# An Antibody Fv at the Edge of a CopC Domain

The target was a bacterial CopC domain-containing protein, and the binder was an antibody Fv.

Target sequence: MKKVGWALALALLTGTALAGPIASAVPHFALQASDPEADATVSEVREVRLWFSQVPQEGSALIRLVGPSGDLIETGELQSDPHDGRVVFVTLETPLGNGDYTVRWRGIGDDGHVVRGEFGFTVSAER

Starting design: VH: QVQLVQSGAEVKKPGSSVKVSCKTSGGTDSFLSINWVRQAPGQGPEWMGRVHSVIDRINYAQKFQGRITITADKSTSTAYMELSSLTSEDTAIYYCARTPPLVPASEMDYWGQGTLVTVSS VL: QSVLTQPPSASGTPGQRVTISCSGSSSNIGSKKVNWYQHLPGTAPKLLMSSNNKRPSGVPARFSGSKSGTSASLAISGLRSEDEADYYCASLDSSGLHVVFGGGTKLTVL

Computed backbone of the complex, before any changes:
Amino acid sequence: MKKVGWALALALLTGTALAGPIASAVPHFALQASDPEADATVSEVREVRLWFSQVPQEGSALIRLVGPSGDLIETGELQSDPHDGRVVFVTLETPLGNGDYTVRWRGIGDDGHVVRGEFGFTVSAER
Amino acid sequence: QVQLVQSGAEVKKPGSSVKVSCKTSGGTDSFLSINWVRQAPGQGPEWMGRVHSVIDRINYAQKFQGRITITADKSTSTAYMELSSLTSEDTAIYYCARTPPLVPASEMDYWGQGTLVTVSS
Amino acid sequence: QSVLTQPPSASGTPGQRVTISCSGSSSNIGSKKVNWYQHLPGTAPKLLMSSNNKRPSGVPARFSGSKSGTSASLAISGLRSEDEADYYCASLDSSGLHVVFGGGTKLTVL
Repeated sequence: MKKVGWALALALLTGTALAGPIASAVPHFALQASDPEADATVSEVREVRLWFSQVPQEGSALIRLVGPSGDLIETGELQSDPHDGRVVFVTLETPLGNGDYTVRWRGIGDDGHVVRGEFGFTVSAER
Repeated sequence: QVQLVQSGAEVKKPGSSVKVSCKTSGGTDSFLSINWVRQAPGQGPEWMGRVHSVIDRINYAQKFQGRITITADKSTSTAYMELSSLTSEDTAIYYCARTPPLVPASEMDYWGQGTLVTVSS
Repeated sequence: QSVLTQPPSASGTPGQRVTISCSGSSSNIGSKKVNWYQHLPGTAPKLLMSSNNKRPSGVPARFSGSKSGTSASLAISGLRSEDEADYYCASLDSSGLHVVFGGGTKLTVL
């Protein structure tokens, strides 16, 4: 009877281990998508929205918007999507003029390392 | 390693439809943005469309608008491309290809093996 | 018709330098980044060059890219027989969301 109990415990551990290695492709905090999309040309921008792979640590996410002449564009405060804390955004107080913009971003995931990057988009108002 | 595996070759009659699958594997971010590109014999490649499974956005090339449907099943990491009202001019190798996060949409770093679709009566 | 224009063929001998041009317009190459693909018959295409001039991991340093105005160029120095392939340029349309391709260049190593 002791052998059966020991075998069951080993089977549970081995089952978990098999699932673990396949599922353990190293997940890390990363930016997965943005709106505007990288290198897109858009006619109007009302927000900059980022989709992270994990919920960023509280207060760690940052979105800055740099204008065509290198000036920092004022935005609203950073917010989290109420239905998905991995999604953060800032709203724009005033319409953007035509030109090339750079989004600079950062966040901190579960492992405590700062992840940062940037991407660009272009505004070209419709006629 | 990211891999894209497509469904097998198909022979179709004019006026019918074809649905090609593209299953991704090899990482948590392998199934974010999947493009469809085809190449007919003796011709250059044509981009057909893309699905971005994170933001749930689909873009179609104008040439295929009205005949193409691209979908994604995130639970199986599989993208699908269906092309309807087939003619002999749709005979081509159809590829799926991944765009990594936050790069221009034209950057496709991993490609499927291709699916030959032959349209003949 | 391809949106981007490439010469249909190019050739060189082993050890030579070969360039392949890609011509577009202000609405694509002029304002958008260029990628290059190598396509060996019977295989999947391979990303050869990204962001005009960046080599992906595993691409030999003898491949280089450049962009000027509305044109891009792929250069292959130290040409080898295994470089015989079709080469395609790609960029984005004016929206930055739709991919446009060149018609391709068949490179022959003599």

Nothing was assayed: every structure and every effect on binding is a model's prediction. H: and L: mark the binder's heavy and light chains, each numbered sequentially, and unprefixed residues belong to the target.

The starting Fv lay across a strand and the loop that follows it. Along the strand, H:L32 and H:P101 rested against Q32, while H:V54, H:I55 and H:L102 covered a largely nonpolar patch of L31, A33, W51 and W105. H:R57 formed salt bridges with D35 and E37. On the loop, H:P104 lay against D39, L:K33 paired with its charge, and L:K32 hydrogen-bonded to its backbone and to T41. L:S94 and L:S95 held T41 through their backbones, and L:L97 leaned on E37 and A40.

Each trial was compared with the baseline, the best design up to that point.

## L:S95A

With L:S95A, predicted affinity stayed about level with the baseline. This CDR-L3 residue bonded to T41 backbone to backbone, and alanine did the same, so the serine hydroxyl appeared dispensable. The pose shifted and L:L97 left E37, without evident cost.

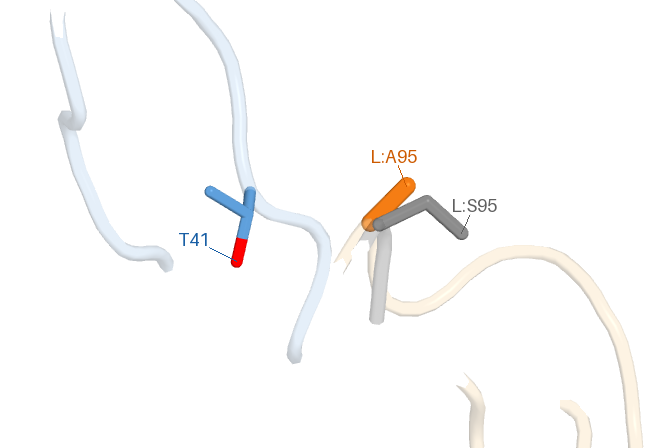
L:S95A beside T41, with the old side chain gray, the new one orange and target residues blue. Throughout, dashed lines are the polar contacts of just the one model drawn; the text follows the consensus of the predictions, so the two can differ.

## H:P101Q

Introduced into the baseline, H:P101Q produced a large loss in predicted binding. The CDR-H3 proline had packed against Q32, and with glutamine the Fv could not be placed reliably. Proline restricts the backbone, so the replacement may have loosened the loop as well as removing a compact contact surface.

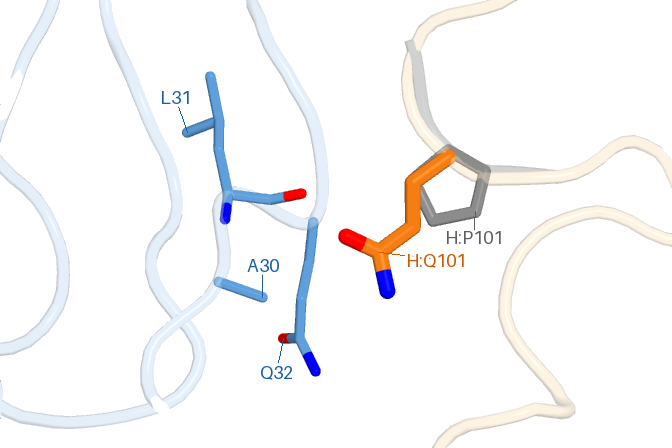
H:P101Q near A30, L31 and Q32, with the variant laid onto the earlier design's pose.

## H:R57I+L:S95N

For H:R57I+L:S95N, the computed verdict was strongly unfavorable, and no dependable binding geometry emerged. Isoleucine could not reproduce the CDR-H2 arginine's salt bridges to D35 and E37, whereas asparagine could in principle keep the backbone bond to T41. The lost charge was the likelier cause, although the replacements were not tested separately.

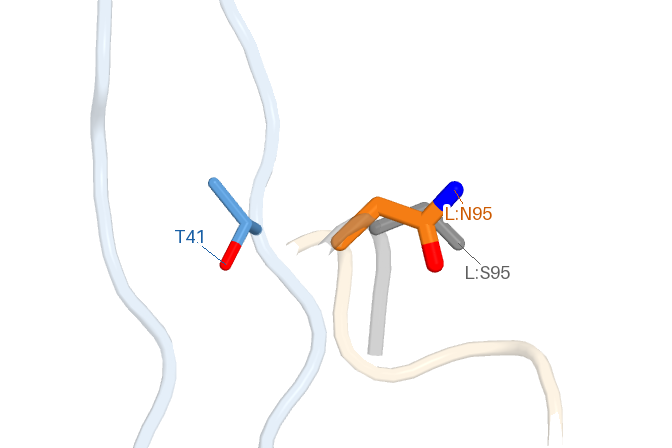
L:S95N beside T41.

## H:G27K

All told, the H:G27K variant was predicted to bind much like the baseline. Neither glycine nor lysine at this CDR-H1 position kept steady contact with the target, though the pose moved. The added positive charge found no lasting partner.

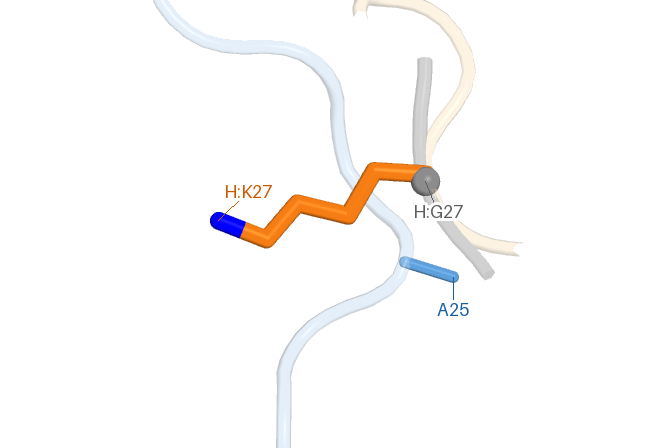
H:G27K near A25.

## L:S94L

With L:S94L in place, the target was predicted to be engaged better, and this variant became the baseline. Serine had bonded to T41 through its backbone; leucine packed against it instead, plausibly exploiting threonine's methyl group. L:S95 lost its bond to T41, but H:R50 gained a salt bridge with E37, so the benefit may have come partly from elsewhere in the interface.

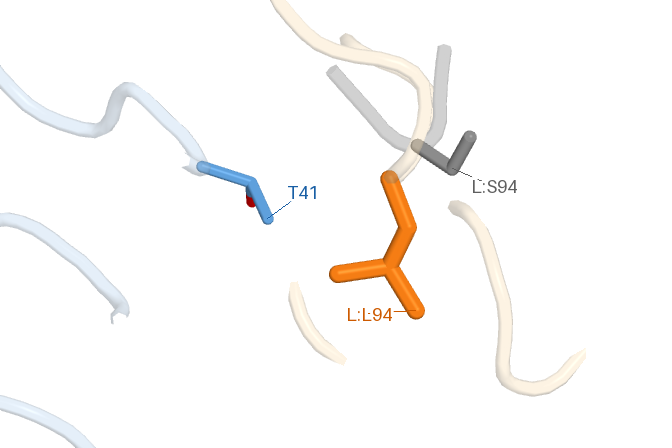
L:S94L beside T41.

## L:K32L

Benchmarked against the baseline, L:K32L ranked lower for predicted binding. The CDR-L1 lysine had hydrogen-bonded to T41 and the D39 backbone, whereas leucine merely rested on D39. A nonpolar contact was apparently poor compensation on this polar, acidic loop.

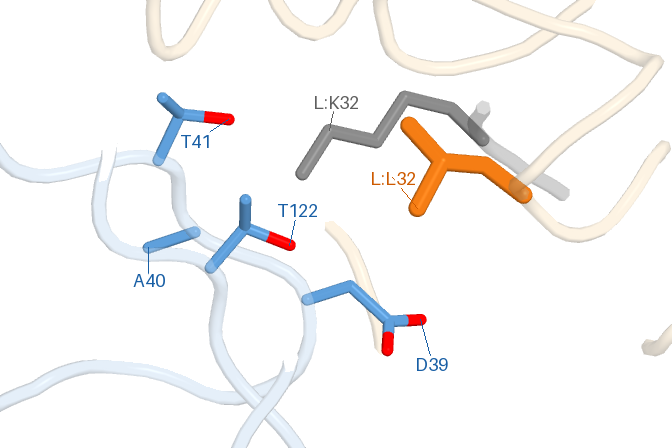
L:K32L with D39, A40, T41 and T122.

## H:H52D+L:L94S

With H:H52D+L:L94S, predicted affinity fell sharply, and the model found no convincing placement. The CDR-H2 histidine had only grazed A33 and E37, and the leucine had packed on T41. Restoring serine made this the starting design plus H:H52D, which pointed to the aspartate for the loss of the pose. Repulsion from E37 was a plausible reason.

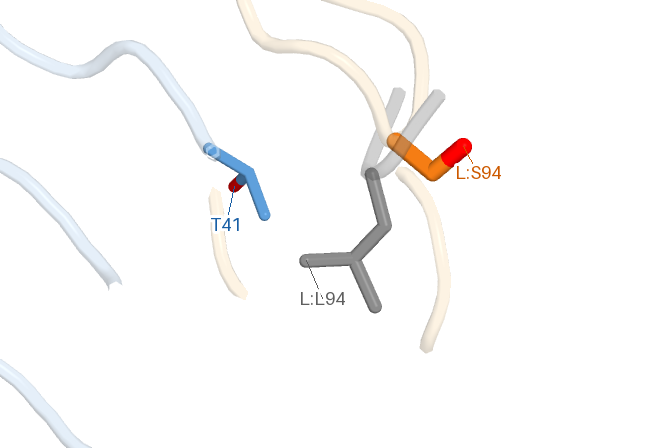
L:L94S beside T41.

## H:V103I+L:L92Y

H:V103I+L:L92Y brought a large loss in modelled binding. In CDR-H3, isoleucine brushed A38 just as valine had. In CDR-L3, tyrosine gave up the leucine's packing on D39, and the pose shifted. Added bulk may have crowded the loops, but neither replacement could be singled out.

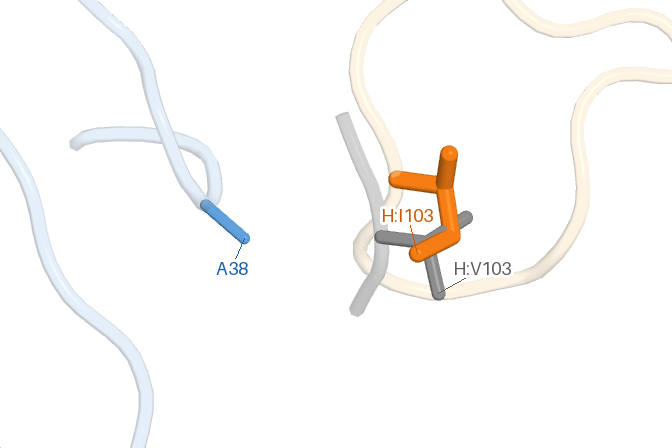
H:V103I beside A38.

## H:S53A+H:A105P

The computed verdict on H:S53A+H:A105P was favorable, and both replacements entered the baseline. Neither position, in CDR-H2 and CDR-H3 respectively, held steady contact with the target before or after, although L:L97 regained its packing on A40. Proline may have stiffened CDR-H3 in a useful shape, but the contacts did not reveal which replacement helped.

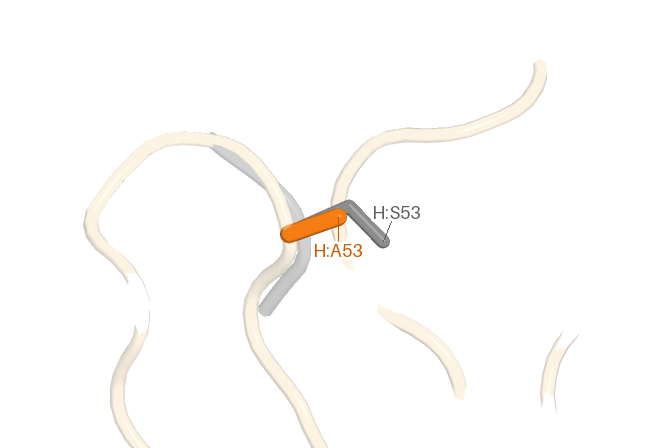
H:S53A, with no target residue close enough to be drawn.

## L:L97K

The L:L97K variant was expected to bind far more weakly. The CDR-L3 leucine had packed against E37 and A40, while lysine made no lasting contact, even with a glutamate nearby. L:L94 stopped packing on T41, and both it and L:S95 formed backbone bonds there, without rescuing the design. Position 97 seemed to need nonpolar shape more than complementary charge.

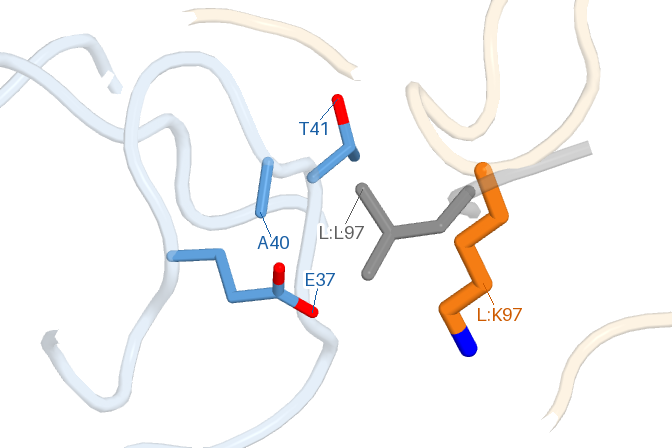
L:L97K with E37, A40 and T41.

## H:I55V+L:K32R

With H:I55V+L:K32R, modelled engagement was much worse than the baseline's. The shorter valine in CDR-H2 kept W51 but touched D35 in place of E37. Arginine retained the lysine's hydrogen bonds to T41 and the D39 backbone. These modest contact changes did not explain so large a loss, and the responsible replacement remained unknown.

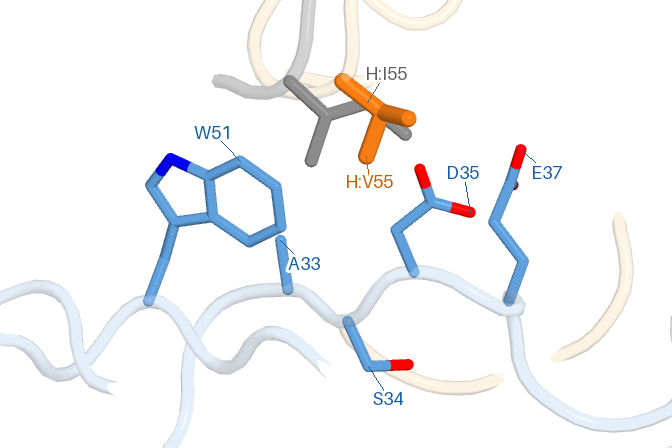
H:I55V with A33, S34, D35, E37 and W51.

## L:L92G

L:L92G ranked above the baseline for predicted binding and was carried forward. By this stage the leucine only skimmed D39, and glycine made no steady contact. L:L94 exchanged its packing on T41 for a backbone hydrogen bond, and L:S95 recovered its own. Removing the side chain may have given CDR-L3 the room or flexibility to settle against the target loop.

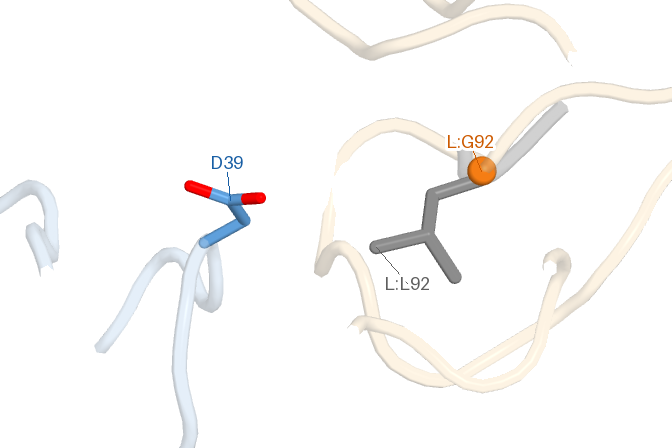
L:L92G near D39.

## L:S95A+L:L97I

Predicted affinity diminished with L:S95A+L:L97I. Isoleucine scarcely reached E37 and lost A40, while the backbone bonds from positions 94 and 95 to T41 disappeared, as did H:L32's packing on Q32. The earlier tolerance of L:S95A cast suspicion on isoleucine's different branching, but that result came from another baseline and could not settle the matter.

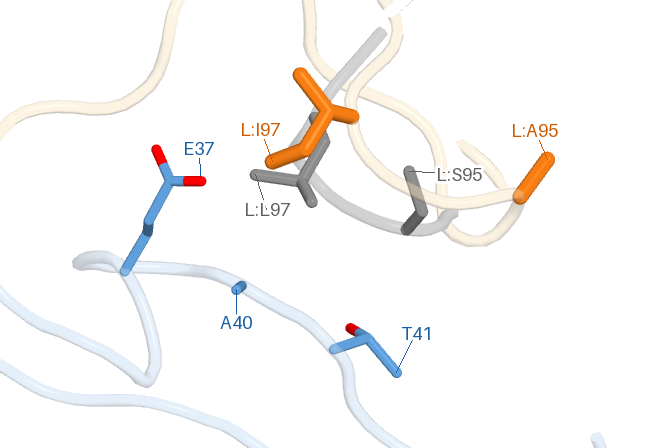
L:S95A+L:L97I with E37, A40 and T41.

## H:V103I+L:G96A

H:V103I+L:G96A produced a steep drop in computed binding. Isoleucine again only brushed A38, and the faint contact at CDR-L3 position 96 moved from D39 to T41. L:L94 reverted from bonding to packing on T41, while Q32 lost both H:L32 and a hydrogen bond from H:D29. Alanine may have strained a turn suited to glycine, but H:V103I had now appeared in two much weaker variants and was also suspect.

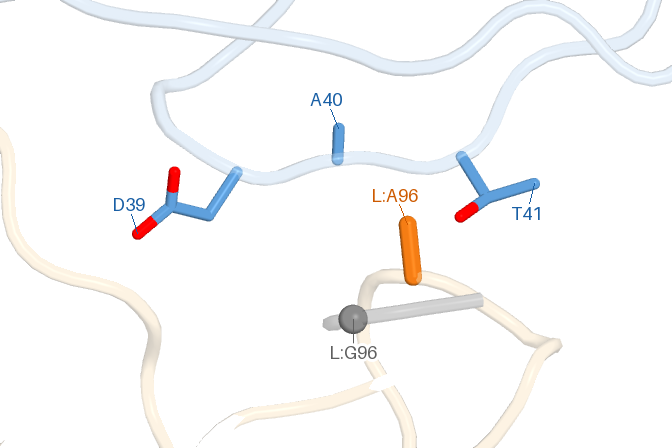
L:G96A with D39, A40 and T41.

## L:S95D

For L:S95D, the predicted verdict was roughly neutral, and the baseline was kept. Aspartate preserved the backbone-to-backbone bond with T41, although L:L94 lost its bond. Even a negative charge was tolerated, consistent with a position that worked mainly through its backbone.

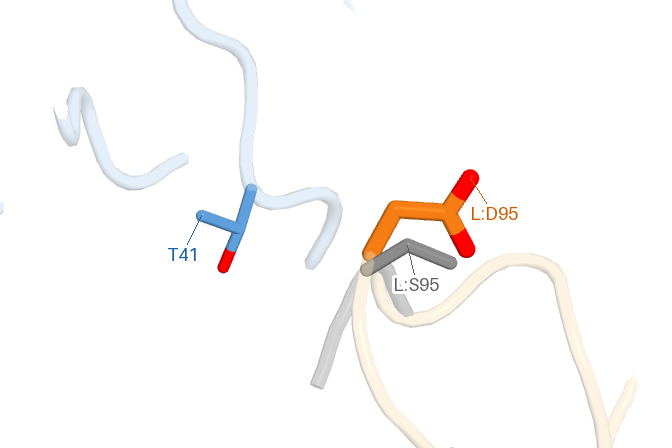
L:S95D beside T41.

## L:S95I

The L:S95I variant was predicted to bind more weakly. Position 95 lost its hold on T41, L:L94 switched from bonding to packing there, and H:L32 left Q32. Unlike serine, alanine and aspartate, isoleucine branches next to the backbone, which may have disfavored the local conformation needed to reach T41.

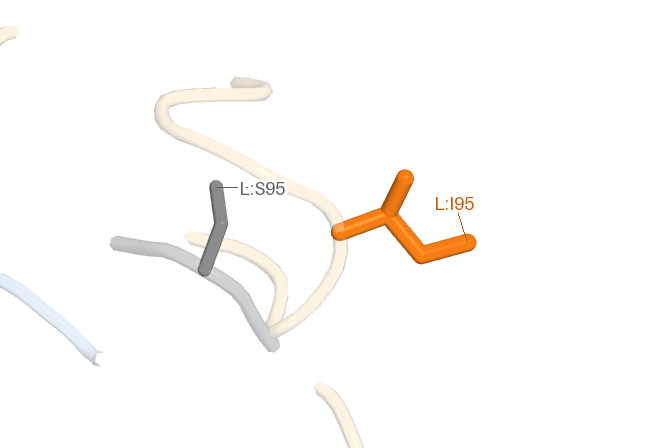
L:S95I, with the old binder laid onto the new pose and no target residue close enough to be drawn.

## H:R50L

With H:R50L in place, predicted engagement was far poorer. The CDR-H2 arginine had formed a salt bridge with E37, and leucine made no stable contact. L:L97 also left E37, and L:S95 lost its bond to T41, suggesting that the charge pair helped seat the neighboring light-chain loop.

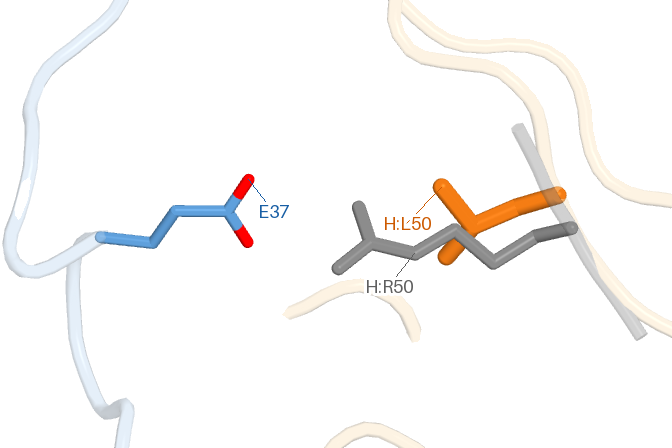
H:R50L near E37.

## The resulting design

The best design overall carried H:S53A+H:A105P+L:L92G+L:S94L. Its predicted binding was far better than the starting design's, and its interface was modelled with confidence.

Final design: VH: QVQLVQSGAEVKKPGSSVKVSCKTSGGTDSFLSINWVRQAPGQGPEWMGRVHAVIDRINYAQKFQGRITITADKSTSTAYMELSSLTSEDTAIYYCARTPPLVPPSEMDYWGQGTLVTVSS VL: QSVLTQPPSASGTPGQRVTISCSGSSSNIGSKKVNWYQHLPGTAPKLLMSSNNKRPSGVPARFSGSKSGTSASLAISGLRSEDEADYYCASGDLSGLHVVFGGGTKLTVL

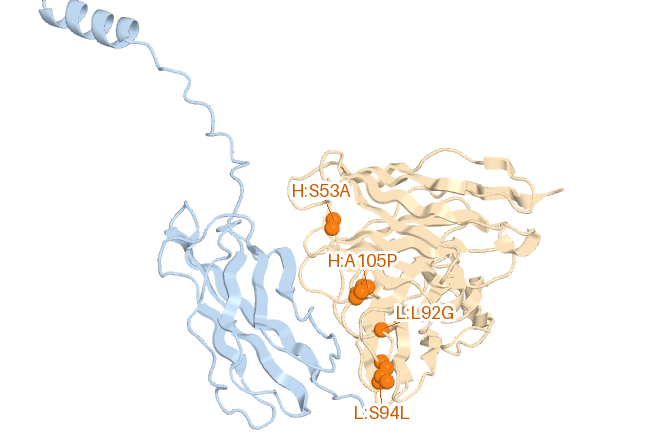
The whole final complex, with the target pale blue, the binder pale orange and side chains that differ from the start as orange spheres.

## What this target wants

The predictions favored positive, hydrogen-bonding side chains precisely placed against the acidic stretch: H:R50 at E37, H:R57 at D35 and E37, L:K33 at D39, and L:K32 at the D39 backbone and T41. Single replacements supported H:R50 and L:K32 directly, while the case for the others rested on contacts or a paired change.

Nonpolar side chains carried the rest. H:V54, H:I55 and H:L102 covered L31, A33 and W51; H:P101 and H:L32 met Q32 alongside a hydrogen bond from H:D29; H:P104 lay on D39; and L:L97 fitted against E37 and A40. At T41, the predictions favored a CDR-L3 able to offer its backbone, with glycine at 92, leucine at 94 and a small residue without early branching at 95.

They disfavored leucine in place of H:R50 or L:K32, an acid at H:52 near E37, lysine at L:97, isoleucine at L:95 and glutamine in place of H:P101. Added bulk at H:103, L:92 or L:96 also warranted caution, though it was tested only in pairs.